# Minibinder variants against ribosome-binding factor A

The target is ribosome-binding factor A from Desulforamulus reducens.

Target sequence: MSHRPERVAEAIKKEVADLIRNDIKDPRIGFVTITGVEVTRDLSFAKIFISVMGSDAHRQETLSILQKSAGYMRSEIGRRIKLRHAPELIFKLDTSLDHGTRIAEILHEINSQEAKPTHE

Starting binder sequence: SRRLRRIAAAARRDYRRYARYYGRLFREPVSPPPELAARLFREHMAELARDYEGVFAEIRRRMQ

Backbone model:
Amino acid sequence: MSHRPERVAEAIKKEVADLIRNDIKDPRIGFVTITGVEVTRDLSFAKIFISVMGSDAHRQETLSILQKSAGYMRSEIGRRIKLRHAPELIFKLDTSLDHGTRIAEILHEINSQEAKPTHE
Amino acid sequence: SRRLRRIAAAARRDYRRYARYYGRLFREPVSPPPELAARLFREHMAELARDYEGVFAEIRRRMQ
């Protein structure tokens, strides 16, 4: 019982990756990696974290296309996993792999350190 | 300065880590058609290089 959302999350990860690769025929979709899926205990929502290679514009465009296809993917997932009520799919960009965020941190470090650092 | 050299070393490590990660993504079979994939990869690698060159340029400017 306590593993039901995790099992559904693993199945959704596999099926969404297959749908993106084989069924969503939009050439604007960049390299997409699913880095995680979180499913609510009542199976109402599945948050799907993706990493997309490309510019910020390409990342947002890919996210938009996937979110617009979420209804189609939800229906396919319900059929493939045999869920009575498939969860709504919410796509999110995984920012933990975003080198742009790291660049901003480094530049801030360089520019803000005019005084000697203090140890704590 | 020693502080700026540490930041530069960390930035080089970050750049290599991201380049390796992105190279692995390019080899995954779930990517878009090969021609589009190659273009997107080249564009993204150029962006990564440009961003980190900006960091190194700023460090060089500060070390003058």

All structures here are computed, and every change in binding is a prediction rather than a measurement.

## The binder's loop and the start of its second helix

The replacement P33N, in the loop between the binder's two helices, scores far above the starting design. The proline has no steady contact with the target, whereas Asn33 rests against target Pro27 and hydrogen-bonds to its backbone. The surrounding segment also adjusts. Binder Val30 forms a backbone-to-backbone hydrogen bond with target Val32, the backbone of binder Glu28 bonds to target Arg21, and binder Leu25 meets target Phe31, which binder Pro32 leaves. The gain plausibly reflects both the new polar side chain and a loop freed from a proline's constraint. This variant becomes the incumbent, the best design so far and the base for further edits.

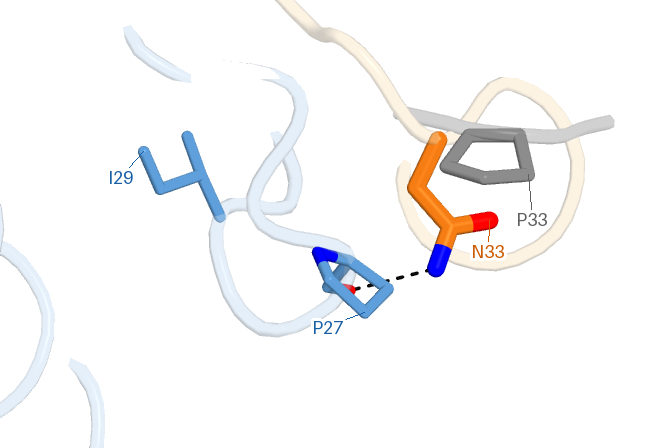
P33N beside target Pro27 and Ile29, with the old side chain in gray, the new one in orange and the target's residues in blue. In every panel, a dashed line is a polar contact in that particular model; only those that persist from model to model count as bonds in the text.

L36E, early in the binder's second helix, scores below the incumbent and is dropped. The leucine lies against target Arg28 and Gly30, while the glutamate only grazes Gly30 and forms no salt bridge with the arginine. Binder Asn33 also loses its hold on target Pro27, and binder Leu25 leaves Phe31. A nonpolar side chain probably helps seat this end of the helix against the target's loop.

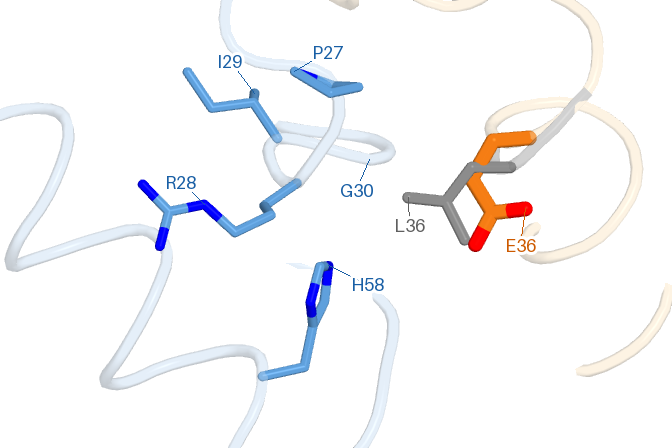
L36E with target Pro27, Arg28, Ile29, Gly30 and His58.

## Along the binder's helices

Reversing a charge midway along the second helix with E47R leaves the score about level, and the incumbent stays. The glutamate touches target His99. The arginine instead makes a salt bridge with target Asp98, but it also comes close to the positive charge of target Arg59, so attraction and repulsion may cancel.

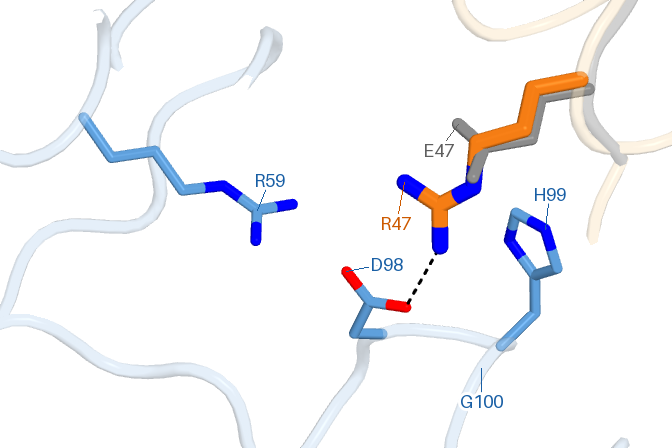
E47R with target Arg59, Asp98, His99 and Gly100.

E28D, at the end of the first helix, scores about the same as the incumbent and is not kept. Both residues hydrogen-bond to target Arg21 through their backbone, and the shorter aspartate adds a salt bridge to it. Such an ion pair may be worth little when water competes for both charges.

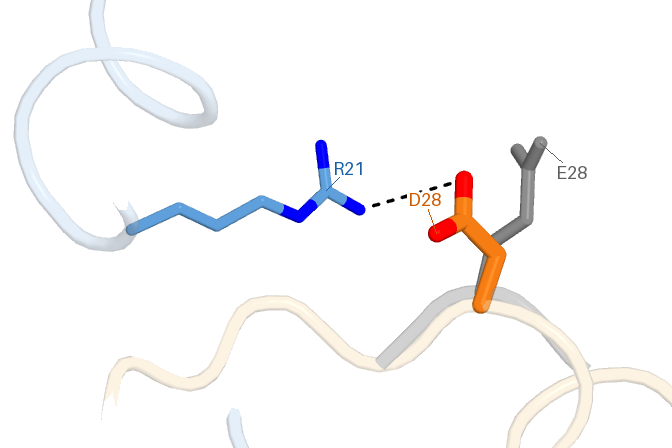
E28D next to target Arg21.

With R62S, near the binder's C-terminus, the score is again essentially unchanged, so Arg62 remains. The arginine lies along target Ile110 and Asn111 and hydrogen-bonds to the latter, while serine hardly reaches either. Binder Glu58 picks up contact with Ile110, and the backbone bond from binder Glu28 to target Arg21 disappears. The arginine's contacts appear dispensable, or else are partly made up by Glu58.

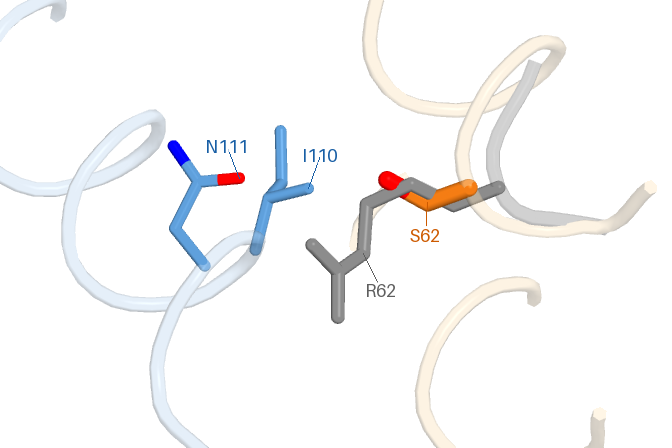
R62S with target Ile110 and Asn111.

Y52F, in the second helix, scores above the incumbent and takes its place, so the design now carries P33N+Y52F. Either ring sits against target Ile103 and Ile106, and the only change elsewhere is the loss of the backbone bond between binder Glu28 and target Arg21. The contacts alone do not explain the gain. One reasonable inference is that the tyrosine hydroxyl, which has no hydrogen-bond partner on the target, suits this hydrophobic surface less well than a bare ring does.

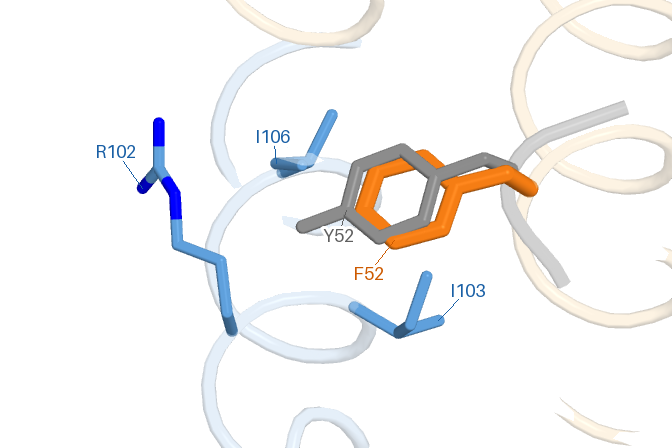
Y52F with target Arg102, Ile103 and Ile106.

## Around target Phe31 and Met53

The loop replacement P29N scores above the incumbent and is carried forward, giving P33N+Y52F+P29N. Asparagine keeps what proline does here, a backbone hydrogen bond to target Arg21 and contact with target Phe31. The differences lie among its neighbors. The backbone of binder Leu25 bonds to target Thr33, binder Ser31 bonds to the backbone of target Ile29, and binder Leu40 reaches Phe31, although binder Leu36 lets go of target Arg28. Removing the proline ring probably lets the loop settle more comfortably along the target's strand.

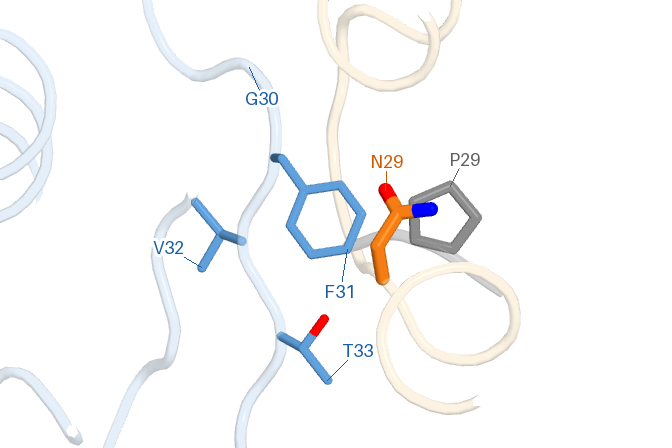
P29N alongside target Gly30, Phe31, Val32 and Thr33.

H44M, in the second helix, scores neither above nor below the incumbent and is set aside. Histidine and methionine both lean on target Met53, and no other contact shifts. A more hydrophobic side chain seems to add nothing when it covers the same partner.

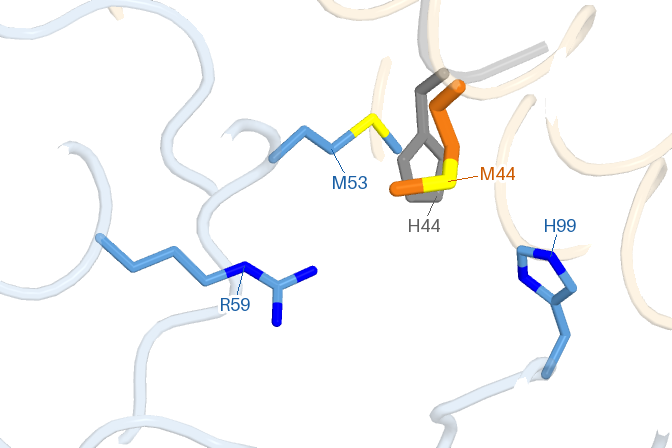
H44M with target Met53, Arg59 and His99.

A37I, also in the second helix, scores below the incumbent, and alanine is retained. Both side chains touch target Phe31. With isoleucine, however, binder Pro32 comes away from target Arg21 and Lys25, and binder Ser31 loses its bond to the backbone of target Ile29. A new contact between binder Leu25 and target Met53 does not make up for this. The branched side chain is probably too bulky for the space beside Phe31 and displaces the loop.

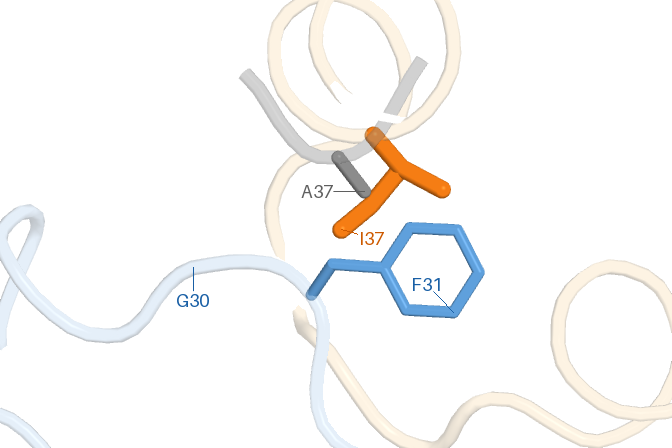
A37I beside target Gly30 and Phe31.

In the first helix, Y22E scores below the incumbent and is discarded. The tyrosine spans target Met53 and His99 and hydrogen-bonds to both the backbone and the side chain of His99. Glutamate keeps only the contact with Met53. Elsewhere, binder Leu25 gains target Leu97 and binder Leu40 loses target Phe31. The site appears to suit a ring that covers nonpolar surface while presenting a hydroxyl at its tip, though this variant cannot separate those two roles.

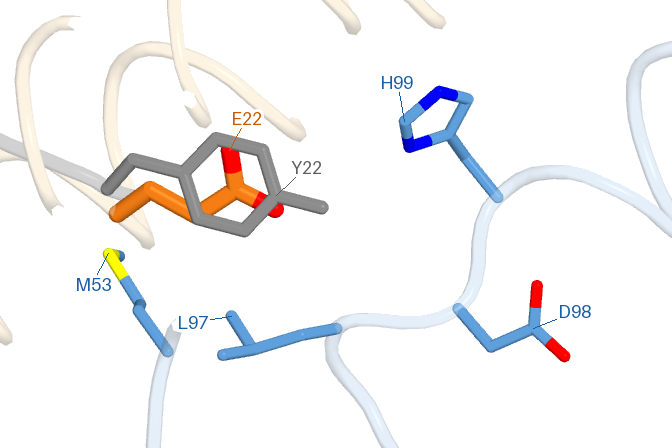
Y22E with target Met53, Leu97, Asp98 and His99.

The loop variant V30E scores on a par with the incumbent and is not adopted. Valine contacts target Ala17, Ile20 and Val32. Glutamate keeps the first two, exchanges Val32 for target Ile34 and adds a salt bridge with target Arg21. The backbone-to-backbone hydrogen bond with Val32 survives, which may be why so different a side chain is tolerated. The salt bridge may merely repay the cost of placing a charge beside nonpolar residues.

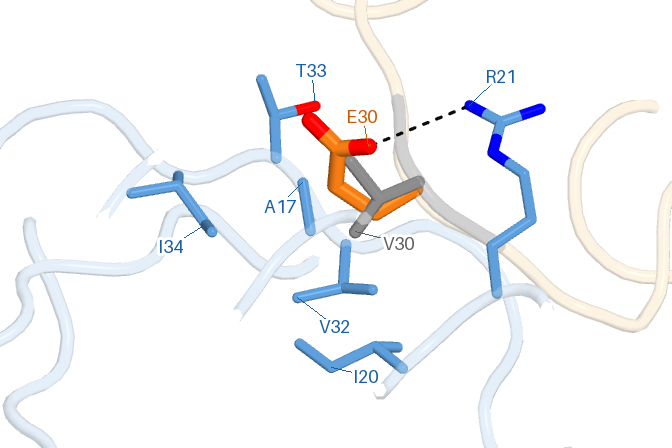
V30E with target Ala17, Ile20, Arg21, Val32, Thr33 and Ile34.

## The middle of the binder's second helix

L40Y scores about level with the incumbent, which keeps its leucine. That leucine sits among target Gly30, Phe31, Met53 and His58. Tyrosine gives up Phe31, reaches target Gly54 and hydrogen-bonds to His58. Binder Asn33 loses its bond to target Pro27, while binder Leu25 gains target Met53 and, far away, binder Arg3 gains contacts with target Ser112 and Glu114. These exchanges appear to balance out.

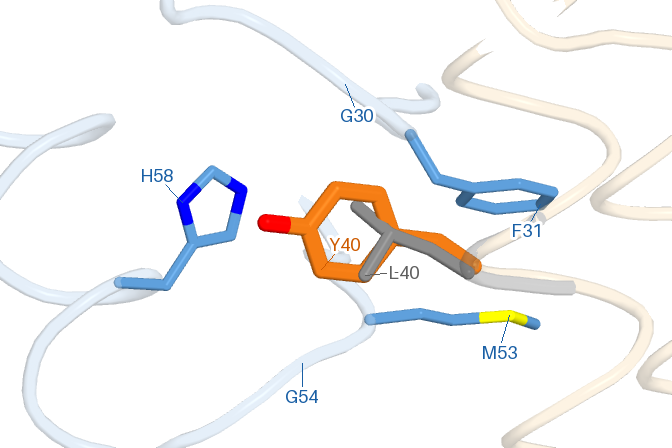
L40Y with target Gly30, Phe31, Met53, Gly54 and His58.

Enlarging the neighboring ring with F41W makes no real difference to the score, and the variant is not kept. Phenylalanine and tryptophan both contact target Phe31 and Met53. The larger ring fits but finds no new partner, suggesting that phenylalanine already covers the useful surface.

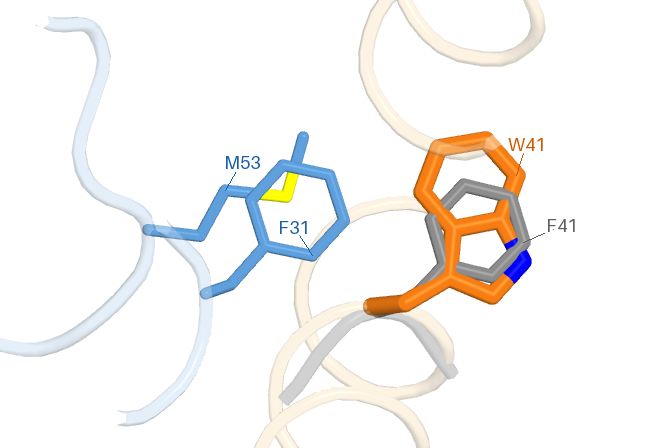
F41W against target Phe31 and Met53.

H44W likewise scores alongside the incumbent without displacing it. Tryptophan extends the histidine's contact with target Met53 to include target His99. At the same time binder Glu47 loses His99, and binder Leu25 takes over from binder Leu40 at Met53. The contacts seem to be redistributed rather than improved, and histidine, methionine and tryptophan all serve about equally at this position.

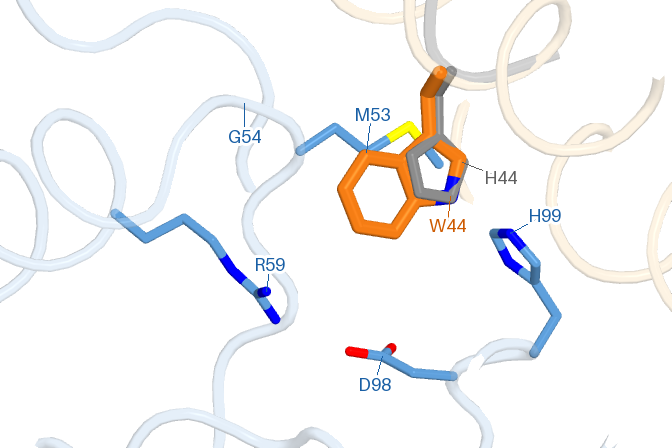
H44W with target Met53, Gly54, Arg59, Asp98 and His99.

For E47T the score stays about where it is, and the incumbent stands. Threonine scarcely reaches target His99, which the glutamate touches. Since acidic, basic and small neutral side chains give similar results, binder position 47 probably contributes little to predicted binding.

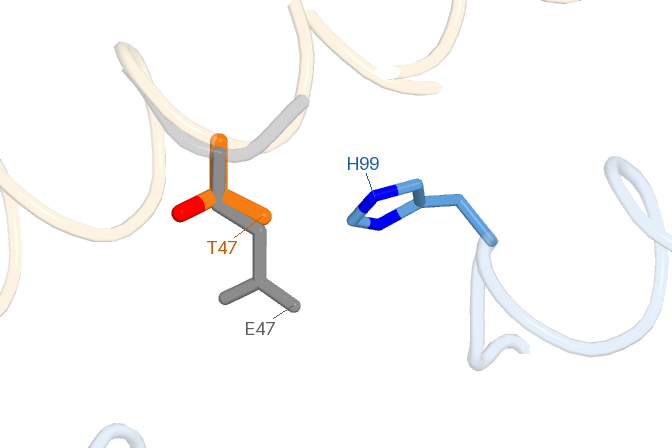
E47T near target His99.

## The binder's loop and flanking helices

N29A scores about even with the incumbent, so asparagine stays. Alanine still touches target Phe31, but the backbone bond to target Arg21 is lost, as is the bond from binder Ser31 to target Ile29. Binder Val30 replaces binder Pro32 against Arg21, and binder Leu25 shifts from Phe31 to target Met53. That alanine does as well as asparagine suggests the benefit of P29N comes from removing proline, and depends neither on the amide side chain nor on those particular bonds.

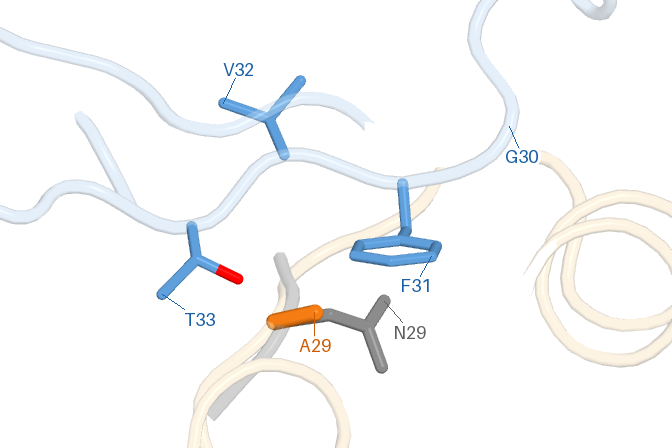
N29A alongside target Gly30, Phe31, Val32 and Thr33.

P32A, in the same loop, scores far below the incumbent and is rejected. The proline nestles against target Arg21, Lys25 and Ile29. Alanine loses all three and only brushes target Phe31, while binder Leu25 gains target Met53. Unlike the prolines originally at binder positions 29 and 33, this one appears valuable. Its ring probably both fills a niche on the target and holds the loop in a suitable shape.

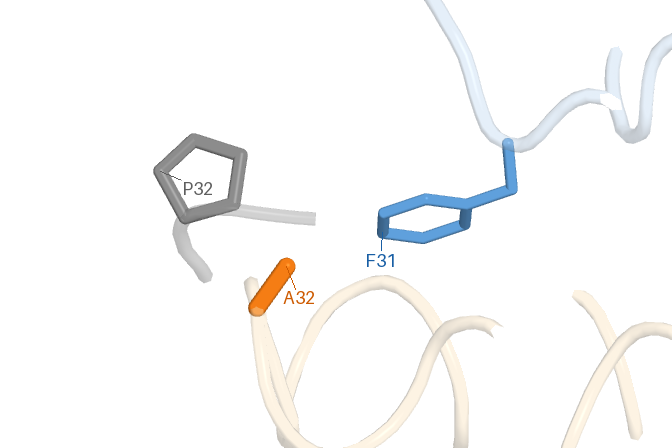
P32A near target Phe31, with the old binder laid onto the new pose.

With L40W in the second helix, the score holds roughly steady and the incumbent is unchanged. Tryptophan keeps the leucine's contacts with target Met53 and His58 and adds Gly54, but it leaves Gly30 and Phe31. Binder Leu25 again gains Met53. As with tyrosine, the larger side chain seems to trade one part of the site for another.

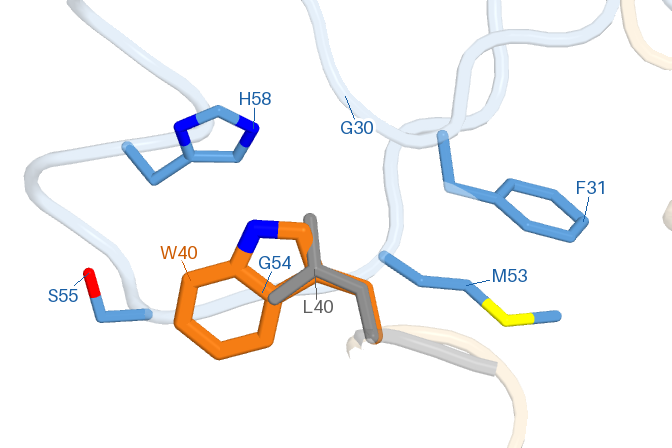
L40W with target Gly30, Phe31, Met53, Gly54, Ser55 and His58.

R3Y, near the binder's N-terminus, scores much the same as the incumbent and is not retained. The arginine hydrogen-bonds to the backbone of target Glu109 and touches target Gln113, whereas tyrosine makes only glancing contact with Glu109. As at binder Arg62, polar contacts at this end of the interface appear to count for little.

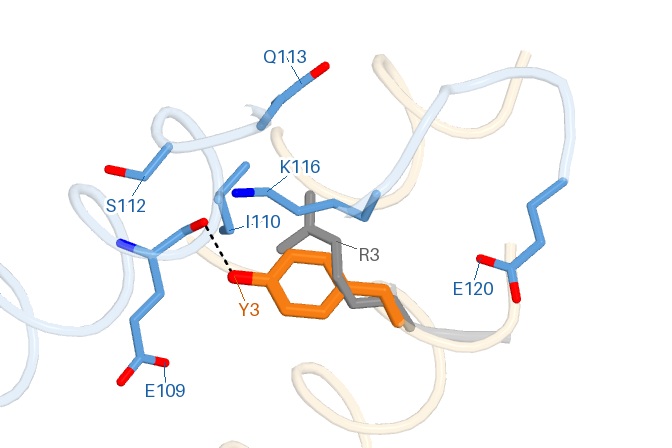
R3Y with target Glu109, Ile110, Ser112, Gln113, Lys116 and Glu120.

## The resulting complex

The best design overall carries P33N+Y52F+P29N. It scores far above the starting design, and its interface is predicted with confidence.

Final binder sequence: SRRLRRIAAAARRDYRRYARYYGRLFRENVSPNPELAARLFREHMAELARDFEGVFAEIRRRMQ

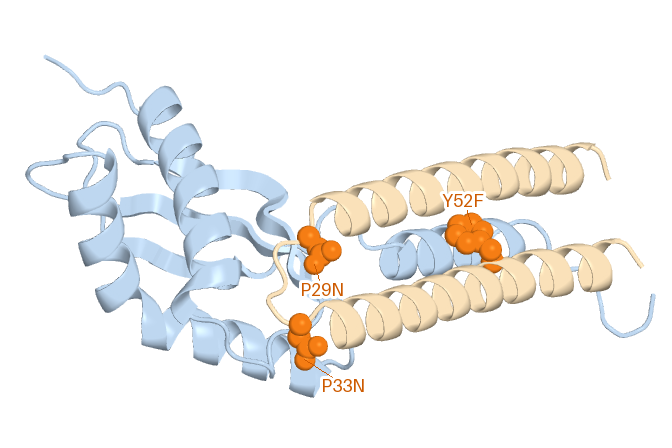
The whole final complex, with the target in pale blue, the binder in pale orange and the side chains that differ from the start as orange spheres.

## What the target wants from a binder

The predictions favor a binder loop that follows the target from Arg21 through Thr33, and the largest changes in both directions occur there. They favor proline at binder position 32, against target Arg21, Lys25 and Ile29, and asparagine over proline at position 33, where it can bond to the backbone of target Pro27. Position 29 does better without proline, and asparagine or alanine serves. Position 30 accepts valine or glutamate, both of which keep the backbone pairing with target Val32.

Around target Gly30, Phe31 and Met53, the modelled preference is for nonpolar side chains of fitting size: leucine rather than glutamate at binder position 36, and a small alanine rather than isoleucine at 37. Larger rings at 40, 41 and 44 are tolerated but bring no gain.

On the target's helix from His99 to Ile110, the predictions favor tyrosine at binder position 22, where it can hydrogen-bond to His99, and phenylalanine over tyrosine at 52, facing Ile103. Binder Asp14, Tyr18, Asp51, Val55 and Ile59 also contact this helix in the model, but they are not varied, so their importance is untested.

The changes to avoid, by these predictions, are removing binder Pro32, crowding position 37, and putting glutamate in place of Tyr22 or Leu36. New salt bridges from binder positions 28, 30 and 47 yield no predicted advantage, and the arginines at 3 and 62 can each be replaced at little predicted cost.